The starting design was an 85-residue minibinder that laid a sheet of β-strands against the F5/8 type C domain of an Octopus protein. Every structure and every shift in binding described here came from computation, not from experiment.

Target sequence: MLDLALSENGTKIGLATSSDEEYPPENIIDGKTETFWTMTGLFPQEFVLSFPSLMEINEIAILCCNVADLRIESSMKSSLDNDDWNFLAESTLPMLESELTEEKFLVNAKVQYLRFLILSGHDSFASVHKVTINGTSVR

Starting design: GLTLEEVREVLEEAEREGGKISLLVPIDKEPIPKRVESAEEALEKVKEIIENHPEVKSFLVFLNDEGEYLKYKDGNFYLKKEELR

The predicted pose of the binder on its target:
């Protein structure tokens, strides 16, 4: 099973609503848990994964800290300029004291983009360390 | 860059304004933010990281829910504010 979220597999960050240059959103897709993106502004915040081609996905995992209300949306469109997002999943994640939170979503969708909306957090900031996506390319 | 005395003053002001101070430090394989309960505790941790963890080239100290934070990079501190999204 191929992790479709990895930048080495062609996935890119399509946008992120805030960042510090030392902790950029590309850290979400480098496969490393010791690197992270941290949002540096007020909630809500978001980032978007852009796949190199249309994918059929069945599982999304996110490793993060201080994320509370999370909403995931998808798009099959060829461009981010459309406001044509489909609801995929949502959850209110727990605040954990001494460890990162991992949340998994079982899904069934064809996607060109995934949008991660961080609507609220447990602290003045939140961070995302890694996203893992199981699925296959759709030809 | 801010001196450490200026960092102390920034932390104390954040505490007086009721801000929640948290450090985000990439020391471990899975770095975990640490909430601190006072400006004094925050400064203690900052000094400890600088002195005992020279491999850490940068870290952040969030000061409040208003998008303000301190950034440490290569021996220097910077006071940062949210930029427009």
């Amino acid at each position: 099973m191929l992790d479709l979220a990895l930048s080495e597999n062609g996935t890119k960050i399509g946008l992120a609503t805030s960042s510090d240059e030392e902790y950029p959103p590309e850290n979400i897709i480098d496969g490393k848990t010791e690197t992270f993106w941290t949002m540096t502004g007020l909630f809500p915040q978001e980032f978007v994964l852009s796949f190199p081609s249309l994918m059929e996905i069945n599982e999304i995992a996110i490793l993060c800290c201080n994320v509370a209300d999370l909403r995931i949306e998808s798009s099959m469109k060829s461009s981010l300029d459309n406001d044509d997002w489909n609801f995929l999943a949502e959850s209110t994640l727990p605040m954990l004291e001494s460890e990162l939170t991992e949340e998994k979503f079982l899904v069934n969708a064809k996607v060109q983009y995934l949008r991660f909306l961080i609507l609220s957090g447990h602290d003045s900031f939140a961070s995302v360390h890694k996203v893992t996506i199981n699925g296959t390319s759709v030809r | 860059g801010l001196t450490l005395e200026e960092v102390r003053e920034v932390l104390e002001e954040a505490e007086r304004e009721g801000g929640k101070i948290s450090l985000l430090v990439p020391i471990d394989k899975e770095p975990i933010p640490k909430r601190v309960e006072s400006a004094e505790e925050a400064l203690e941790k900052v000094k400890e990281i600088i002195e005992n963890h020279p491999e850490v080239k940068s870290f952040l100290v969030f000061l409040n829910d208003e998008g303000e934070y301190l950034k440490y990079k290569d021996g220097n501190f910077y006071l940062k504010k949210e930029e427009l999204r």

The binder's Leu24, Pro26 and Phe62 covered a patch formed by the target's Phe36, Thr38 and Phe125. On one side, binder residues 29 to 33 ran past the target's Glu34, His129 and the loop around Ser98. On the other, the binder's Ser58 and Phe59 hydrogen-bonded to the target's Tyr23, while its Lys71 and Lys73 formed salt bridges with the acidic run of Asp20, Glu21 and Glu22. Each round made substitutions in the best design so far, called the parent.

Under K29G, in round 1, predicted affinity for the target went up. The binder's Lys29, in a loop, had made backbone hydrogen bonds with the target's Thr33 and Glu34, whereas glycine only grazed Glu34. That loss does not explain a gain, although glycine's flexibility may have helped the binder settle: its Pro33 now reached the target's Ser98, and its Phe62 the target's Ser124. This variant became the parent.

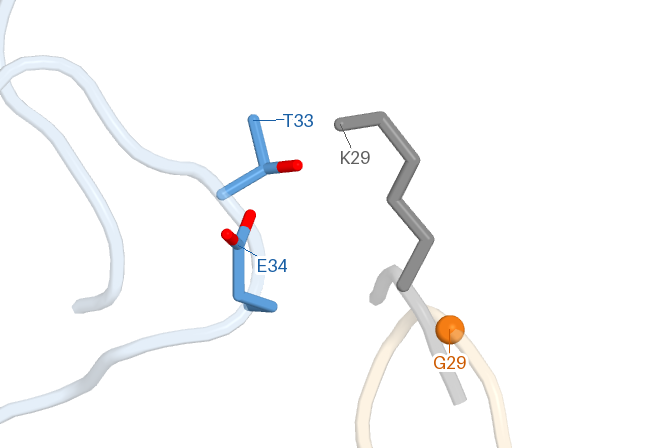
K29G beside the target's Thr33 and Glu34, with the old side chain in gray, the new one in orange and target residues in blue. Throughout, dashed lines are the polar contacts of just the one model drawn; the text follows the consensus of the predictions, so the two can differ.

Round 2 assessed R35A, whose predicted binding was far weaker than the parent's. Arg35, on the binder's second strand, had only brushed the target's Asp123, and alanine made no lasting contact. A positive charge near that aspartate may have mattered more than so light a touch suggested. The binder's Phe62 also slipped off the target's Thr38.

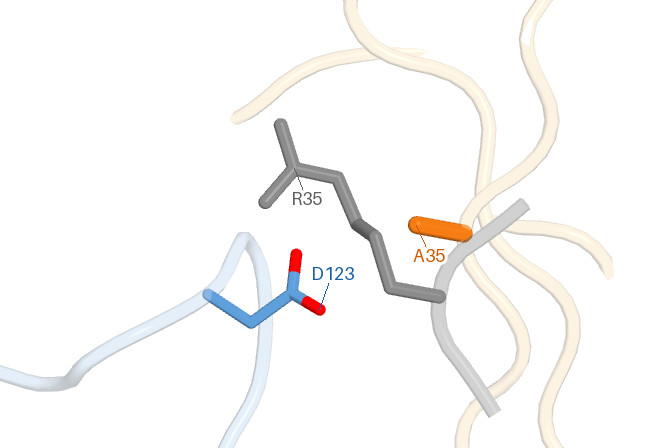
R35A with the target's Asp123.

In round 3, modelled binding after S22M/P33A deteriorated sharply. On the binder's first strand, methionine lay against the target's Asp123 and Phe125 but could not replace serine's hydrogen bond to Asp123. Alanine at binder position 33 gave up proline's contact with the target's Cys65, while touching Phe125 and making a backbone hydrogen bond to Ser98. Either substitution could have been responsible.

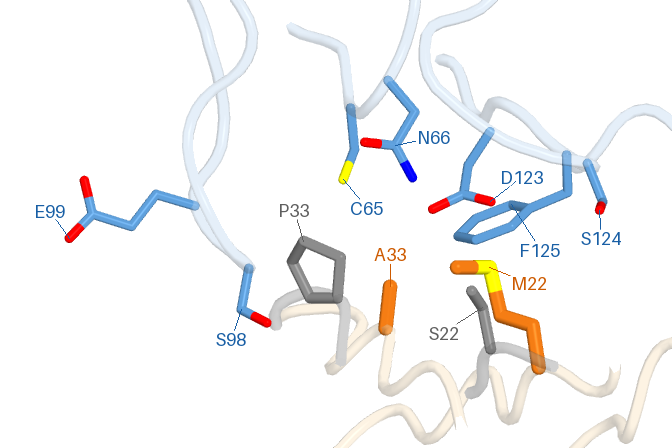
S22M/P33A among target residues including Cys65, Ser98, Asp123 and Phe125.

With K20A/F62V, in round 4, computed affinity held steady. The binder's loop residue 20 lost its backbone hydrogen bond to the target's Ser124. On the third strand, valine kept Phe62's contacts with the target's Ser124 and Phe125 and exchanged Thr38 for Thr40. The binder's Leu60 took over at Thr38, perhaps compensating for the smaller side chain. The parent was retained.

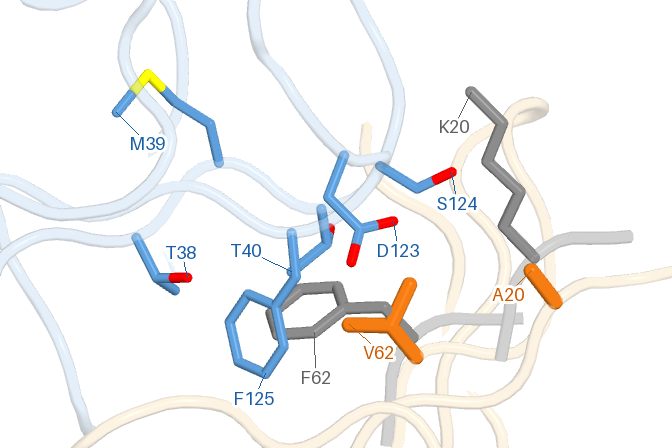
K20A/F62V with the target's Thr38, Thr40, Ser124 and Phe125.

The variant in round 5 was G67M/R85L, and it was predicted to bind more weakly than the parent. The binder's Gly67 had sat lightly by the target's Thr40 and Leu42, and its terminal Arg85 by Ala16 and Thr17. Neither hydrophobic replacement found a stable partner, and the hydrogen bond from the binder's Ser22 to the target's Asp123 disappeared.

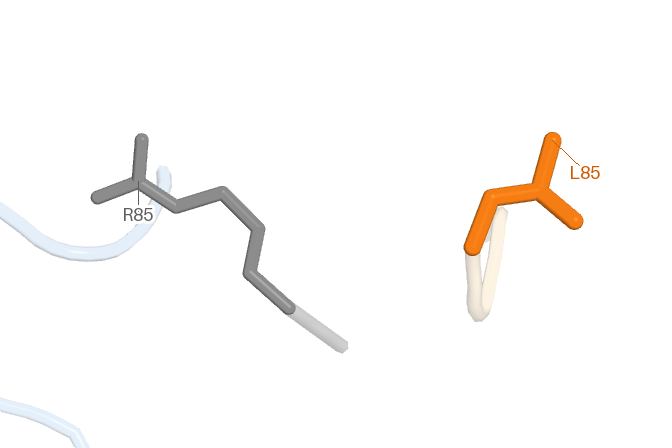
R85L, with the old binder overlaid on the new pose and no target residue near enough to draw.

After L60F, in round 6, predicted binding remained comparable. Leucine, on the binder's third strand, had touched the target's Tyr23, and the larger ring reached Asp20, Phe36 and Thr38 as well. However, the binder's Tyr69 lost its hydrogen bond to the target's Asp20, so gains and losses may have cancelled. The substitution was not kept.

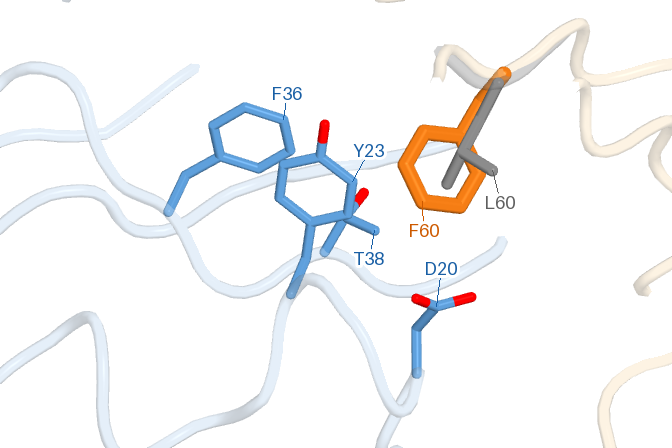
L60F with the target's Asp20, Tyr23, Phe36 and Thr38.

Under N64L, in round 7, modelled affinity fell steeply. Both asparagine and leucine at this binder loop position only skimmed the target's Ser124, but the binder's Lys20 and Phe62 lost their hold on that serine. Asparagine often shapes loops through local hydrogen bonds that leucine cannot make, so its role may have been to position other residues.

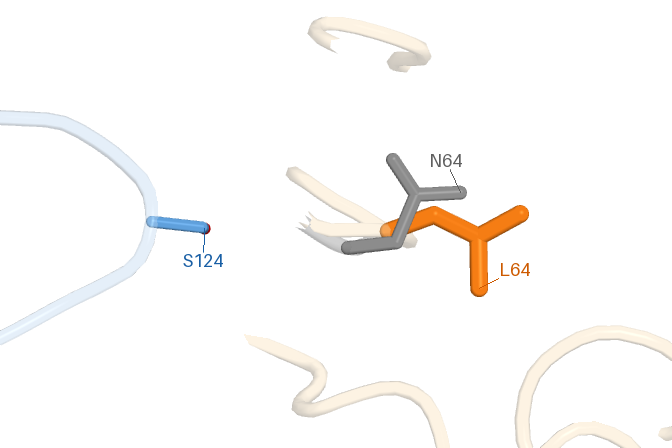
N64L beside the target's Ser124.

Round 8 examined I32Y, for which computed binding was weaker than the parent's. Ile32, on the binder's second strand, had rested against the target's Ser98, which tyrosine hardly reached. The flanking Pro31 and Pro33 lost contact with the target's Phe36 and Ser98, respectively, suggesting that replacing a strand-favoring branched residue with a bulky ring disturbed this stretch.

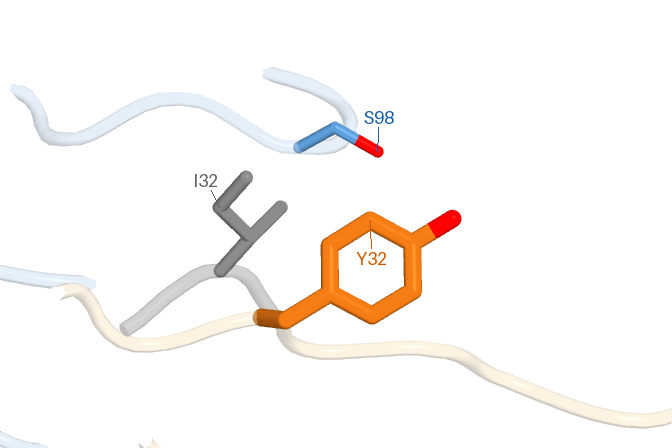
I32Y beside the target's Ser98.

In round 9, predicted binding after P26V/N76V improved greatly. In the parent, the binder's Pro26 no longer held any stable contact, but valine there lay against the target's Glu34 and Phe36. Valine suits a β-strand and offers a nonpolar surface to an aromatic ring. Binder position 76 stayed clear of the target, which makes P26V the likelier contributor, though it was not tested alone. Both substitutions were carried forward.

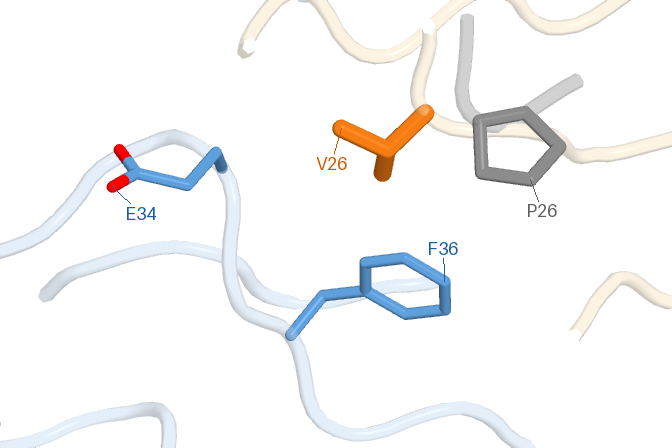
P26V with the target's Glu34 and Phe36.

Under L60F, applied to this new parent in round 10, computed affinity dropped sharply. The binder's Leu60 now already touched the target's Tyr23, Phe36 and Thr38. Phenylalanine added Asp20 but gave up Phe36, and the neighboring Phe59 lost its backbone hydrogen bond to the target's Tyr23. In this setting, the ring apparently disrupted a site that leucine already filled.

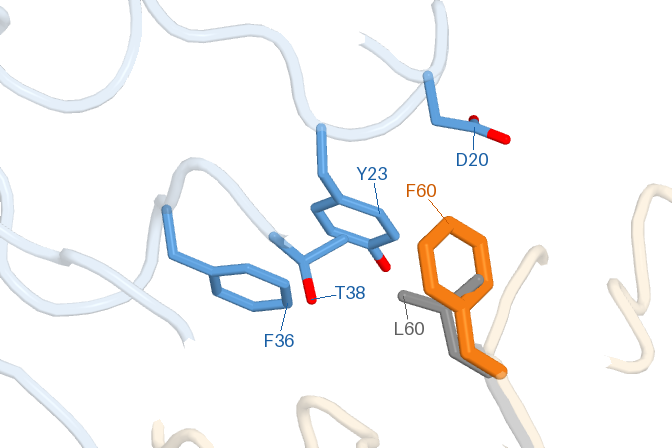
L60F with the target's Asp20, Tyr23, Phe36 and Thr38.

Round 11 turned to L60F/Y78F, whose predicted binding was far weaker than the parent's. The binder's Phe60 made the same exchange of contacts as before, and the backbone bond to the target's Tyr23 again broke. Position 78, on the binder's fifth strand, did not engage the target with or without its hydroxyl, so L60F seemed sufficient to explain the result.

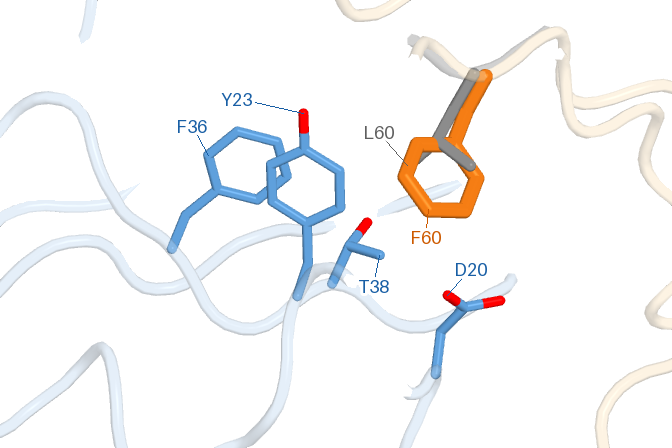
L60F from L60F/Y78F, with the target's Asp20, Tyr23, Phe36 and Thr38.

Modelled binding after P31A/E66P, in round 12, deteriorated. The ring of the binder's Pro31 had nestled against the target's Glu34, Leu100 and His129, and the smaller alanine kept only a faint touch. Proline at binder loop position 66 picked up the target's Phe43, but the binder's Leu24 and Phe62 lost the target's Phe125 and Thr38, respectively. The two substitutions' effects could not be separated.

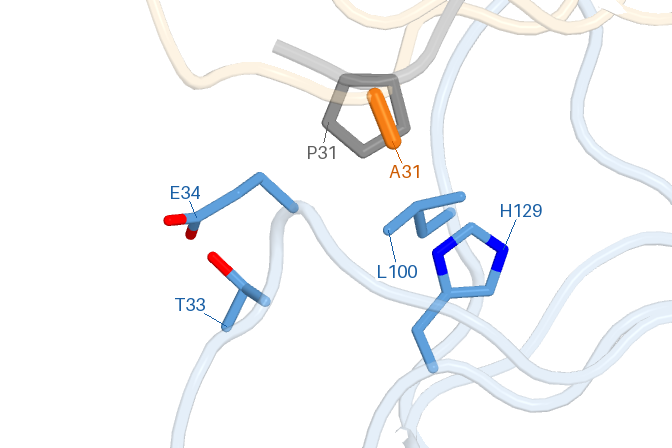
P31A with the target's Thr33, Glu34, Leu100 and His129.

With V36F, in round 13, predicted affinity was essentially unchanged. Neither valine nor phenylalanine at this binder loop position engaged the target. The binder's Ser22 gained a hydrogen bond to the target's Ser124, while its Pro33 lost a backbone bond to Ser98, a seemingly even trade. The parent stayed in place.

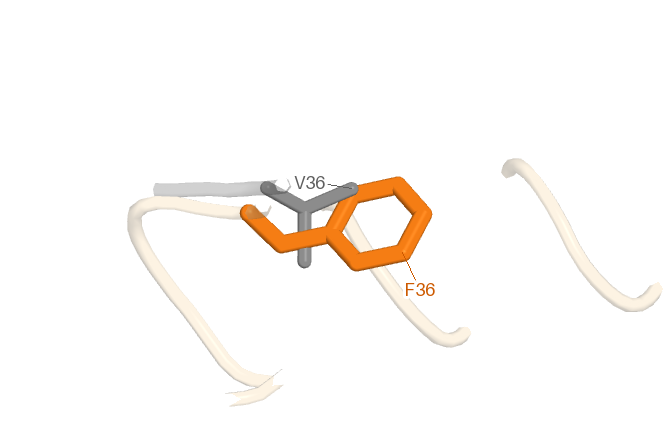
V36F, with no target residue near enough to draw.

Round 14 assessed L24E/K73S, and its computed binding was on par with the parent's. Glutamate at binder position 24 preserved leucine's contacts with the target's Phe36 and Phe125 and added hydrogen bonds to Ser127 and His129. Serine at binder position 73 reduced a salt bridge with the target's Glu22 to a hydrogen bond, and the binder's Asp74 came close to that like charge. These effects may have offset each other, and neither substitution was kept.

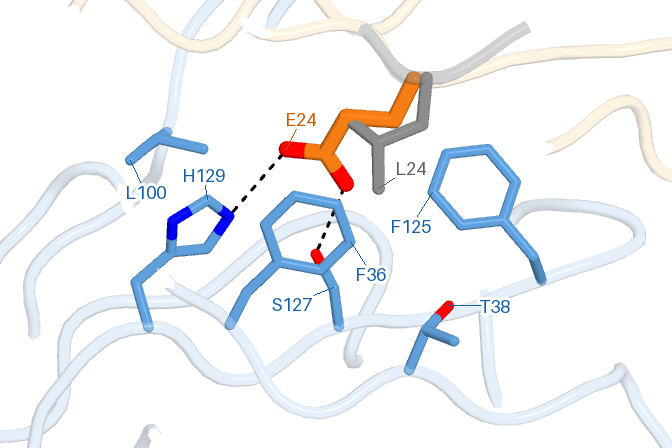
L24E among target residues including Phe36, Phe125, Ser127 and His129.

In round 15, predicted binding after L63T/K71H declined. Binder position 63 remained at the fringe of the target's Ser124. Lys71, on the binder's fourth strand, had formed salt bridges with the target's Asp20 and Glu22, whereas the shorter, mostly neutral histidine merely leaned on Glu22 and Tyr23. The binder's Lys80 stepped in at Asp20, but its Ser58 and Phe59 lost their backbone bonds to Tyr23. These changes pointed to K71H without isolating it.

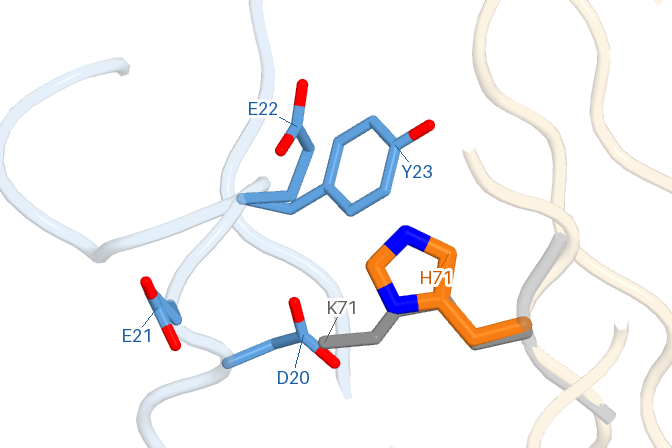
K71H with the target's Asp20, Glu21, Glu22 and Tyr23.

Under F62M/R85E, in round 16, modelled affinity went down steeply. Methionine at binder position 62 kept the target's Thr38 and Phe125 but lost Ser124, which valine had retained earlier. Glutamate at binder position 85 preserved the backbone hydrogen bond to the target's Thr17, yet reversed a charge facing a generally acidic region. Either might have hurt, but such modest contact changes did not explain the size of the drop.

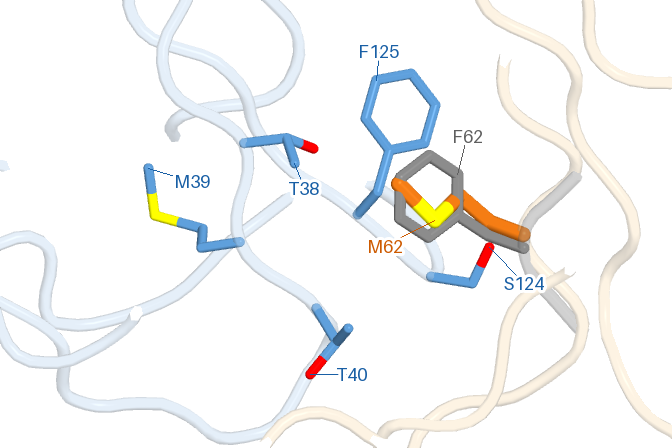
F62M with the target's Thr38, Thr40, Ser124 and Phe125.

The variant in round 17 was K73E/E82P, predicted to bind far more weakly than the parent. Glutamate at binder position 73 abolished the salt bridge with the target's Glu22 and would be expected to repel it. The binder's Glu82 had hydrogen-bonded to the target's Ser18, Thr40 and Gln45, which proline's side chain cannot do; it only brushed Ser19 and Asp20. With both polar anchors gone, the binder shifted its pose.

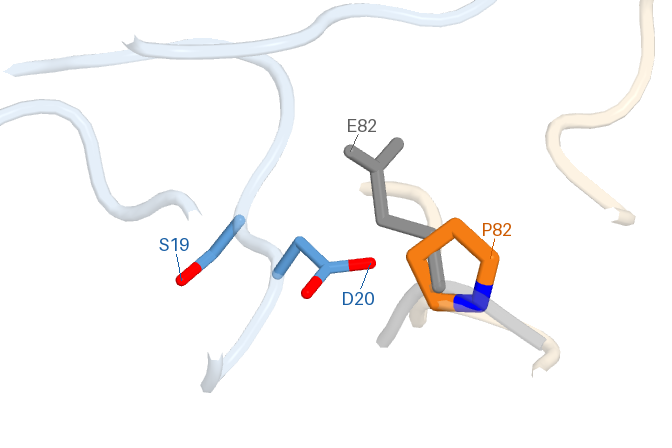
E82P near the target's Ser19 and Asp20, with the old binder overlaid on the new pose.

Predicted binding after V36F/L60F, in round 18, improved. The binder's Phe60 touched the target's Asp20, Glu22, Tyr23 and Thr38, and this time the backbone bond from Phe59 to Tyr23 survived. The binder's own Phe36 made no lasting target contact, but its neighbor Arg35 reached the target's Met95. Singly, on this same parent, V36F had been neutral and L60F strongly unfavorable, so V36F may have adjusted the binder enough to accommodate the ring. The pair was carried forward.

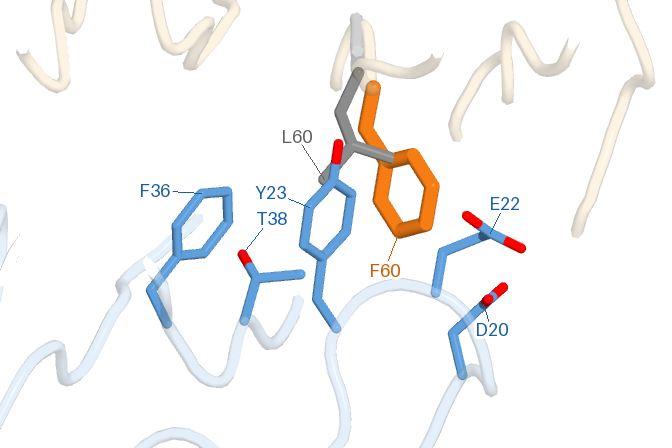
L60F from V36F/L60F, with the target's Asp20, Glu22, Tyr23, Phe36 and Thr38.

With F60P/E83D, in round 19, computed affinity held steady. Proline at binder position 60 kept the target's Tyr23 and gained Phe36, while giving up Asp20, Glu22 and Thr38. The binder's Ser58 lost its backbone bond to Tyr23, and position 83 stayed at the edge of the target's Thr17. The contacts do not show why these losses were tolerated. The parent was retained.

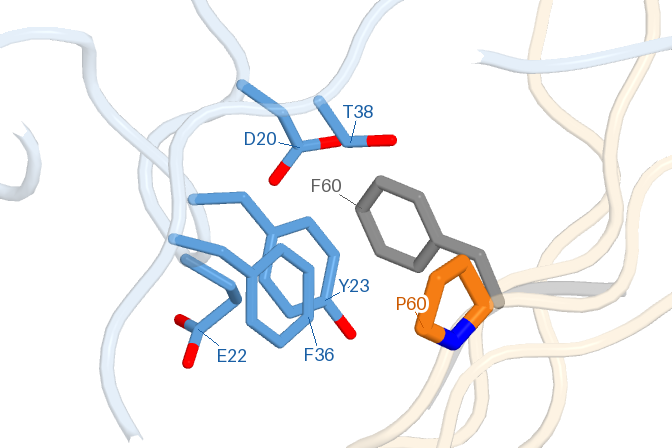
F60P with the target's Asp20, Glu22, Tyr23, Phe36 and Thr38.

The best design overall came from round 18 and carried P26V/K29G/V36F/L60F/N76V. It was predicted to bind far more strongly than the starting design, with a confidently modelled interface in which the binder's Arg35 formed a salt bridge with the target's Asp123.

Final design: GLTLEEVREVLEEAEREGGKISLLVVIDGEPIPKRFESAEEALEKVKEIIENHPEVKSFFVFLNDEGEYLKYKDGVFYLKKEELR

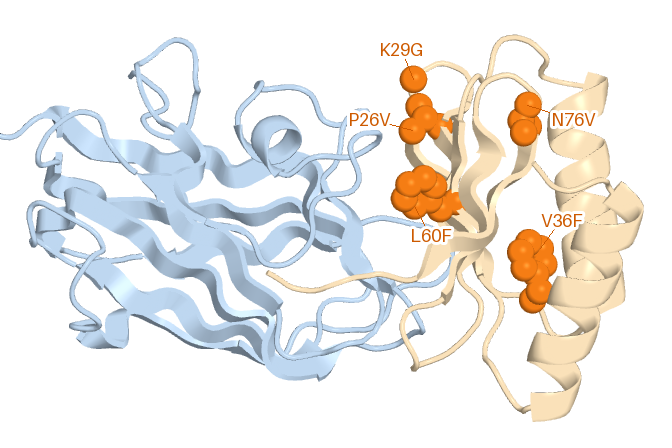
The final complex, with the target in pale blue, the binder in pale orange and side chains that differ from the start as orange spheres.

For this target, the predictions favor a binder that covers the central Phe36, Thr38 and Phe125 with largely nonpolar side chains, here Leu24, Val26, Phe60 and Phe62. Alongside them, they favor glycine at binder position 29, isoleucine over tyrosine at 32, and prolines at 31 and 33 against the target's His129 and Cys65. There was some latitude, since glutamate at binder position 24, proline at 60 and valine at 62 were each tolerated with a second substitution. Phenylalanine at 60 was favored only together with phenylalanine at binder position 36.

Around this center, the predictions favor polar partners: the binder's Arg35 and Ser22 for the target's Asp123, Lys71 and Lys73 for Asp20 and Glu22, and Glu82 for Ser18, Thr40 and Gln45, though only Arg35 was tested alone. They argue against removing that arginine, replacing the binder's Asn64 with leucine, or breaking the backbone bond from its Phe59 to the target's Tyr23. More tentatively, they discourage new negative charge facing the target's acidic loop, and hydrophobic replacements at the rim that have nothing to lie against.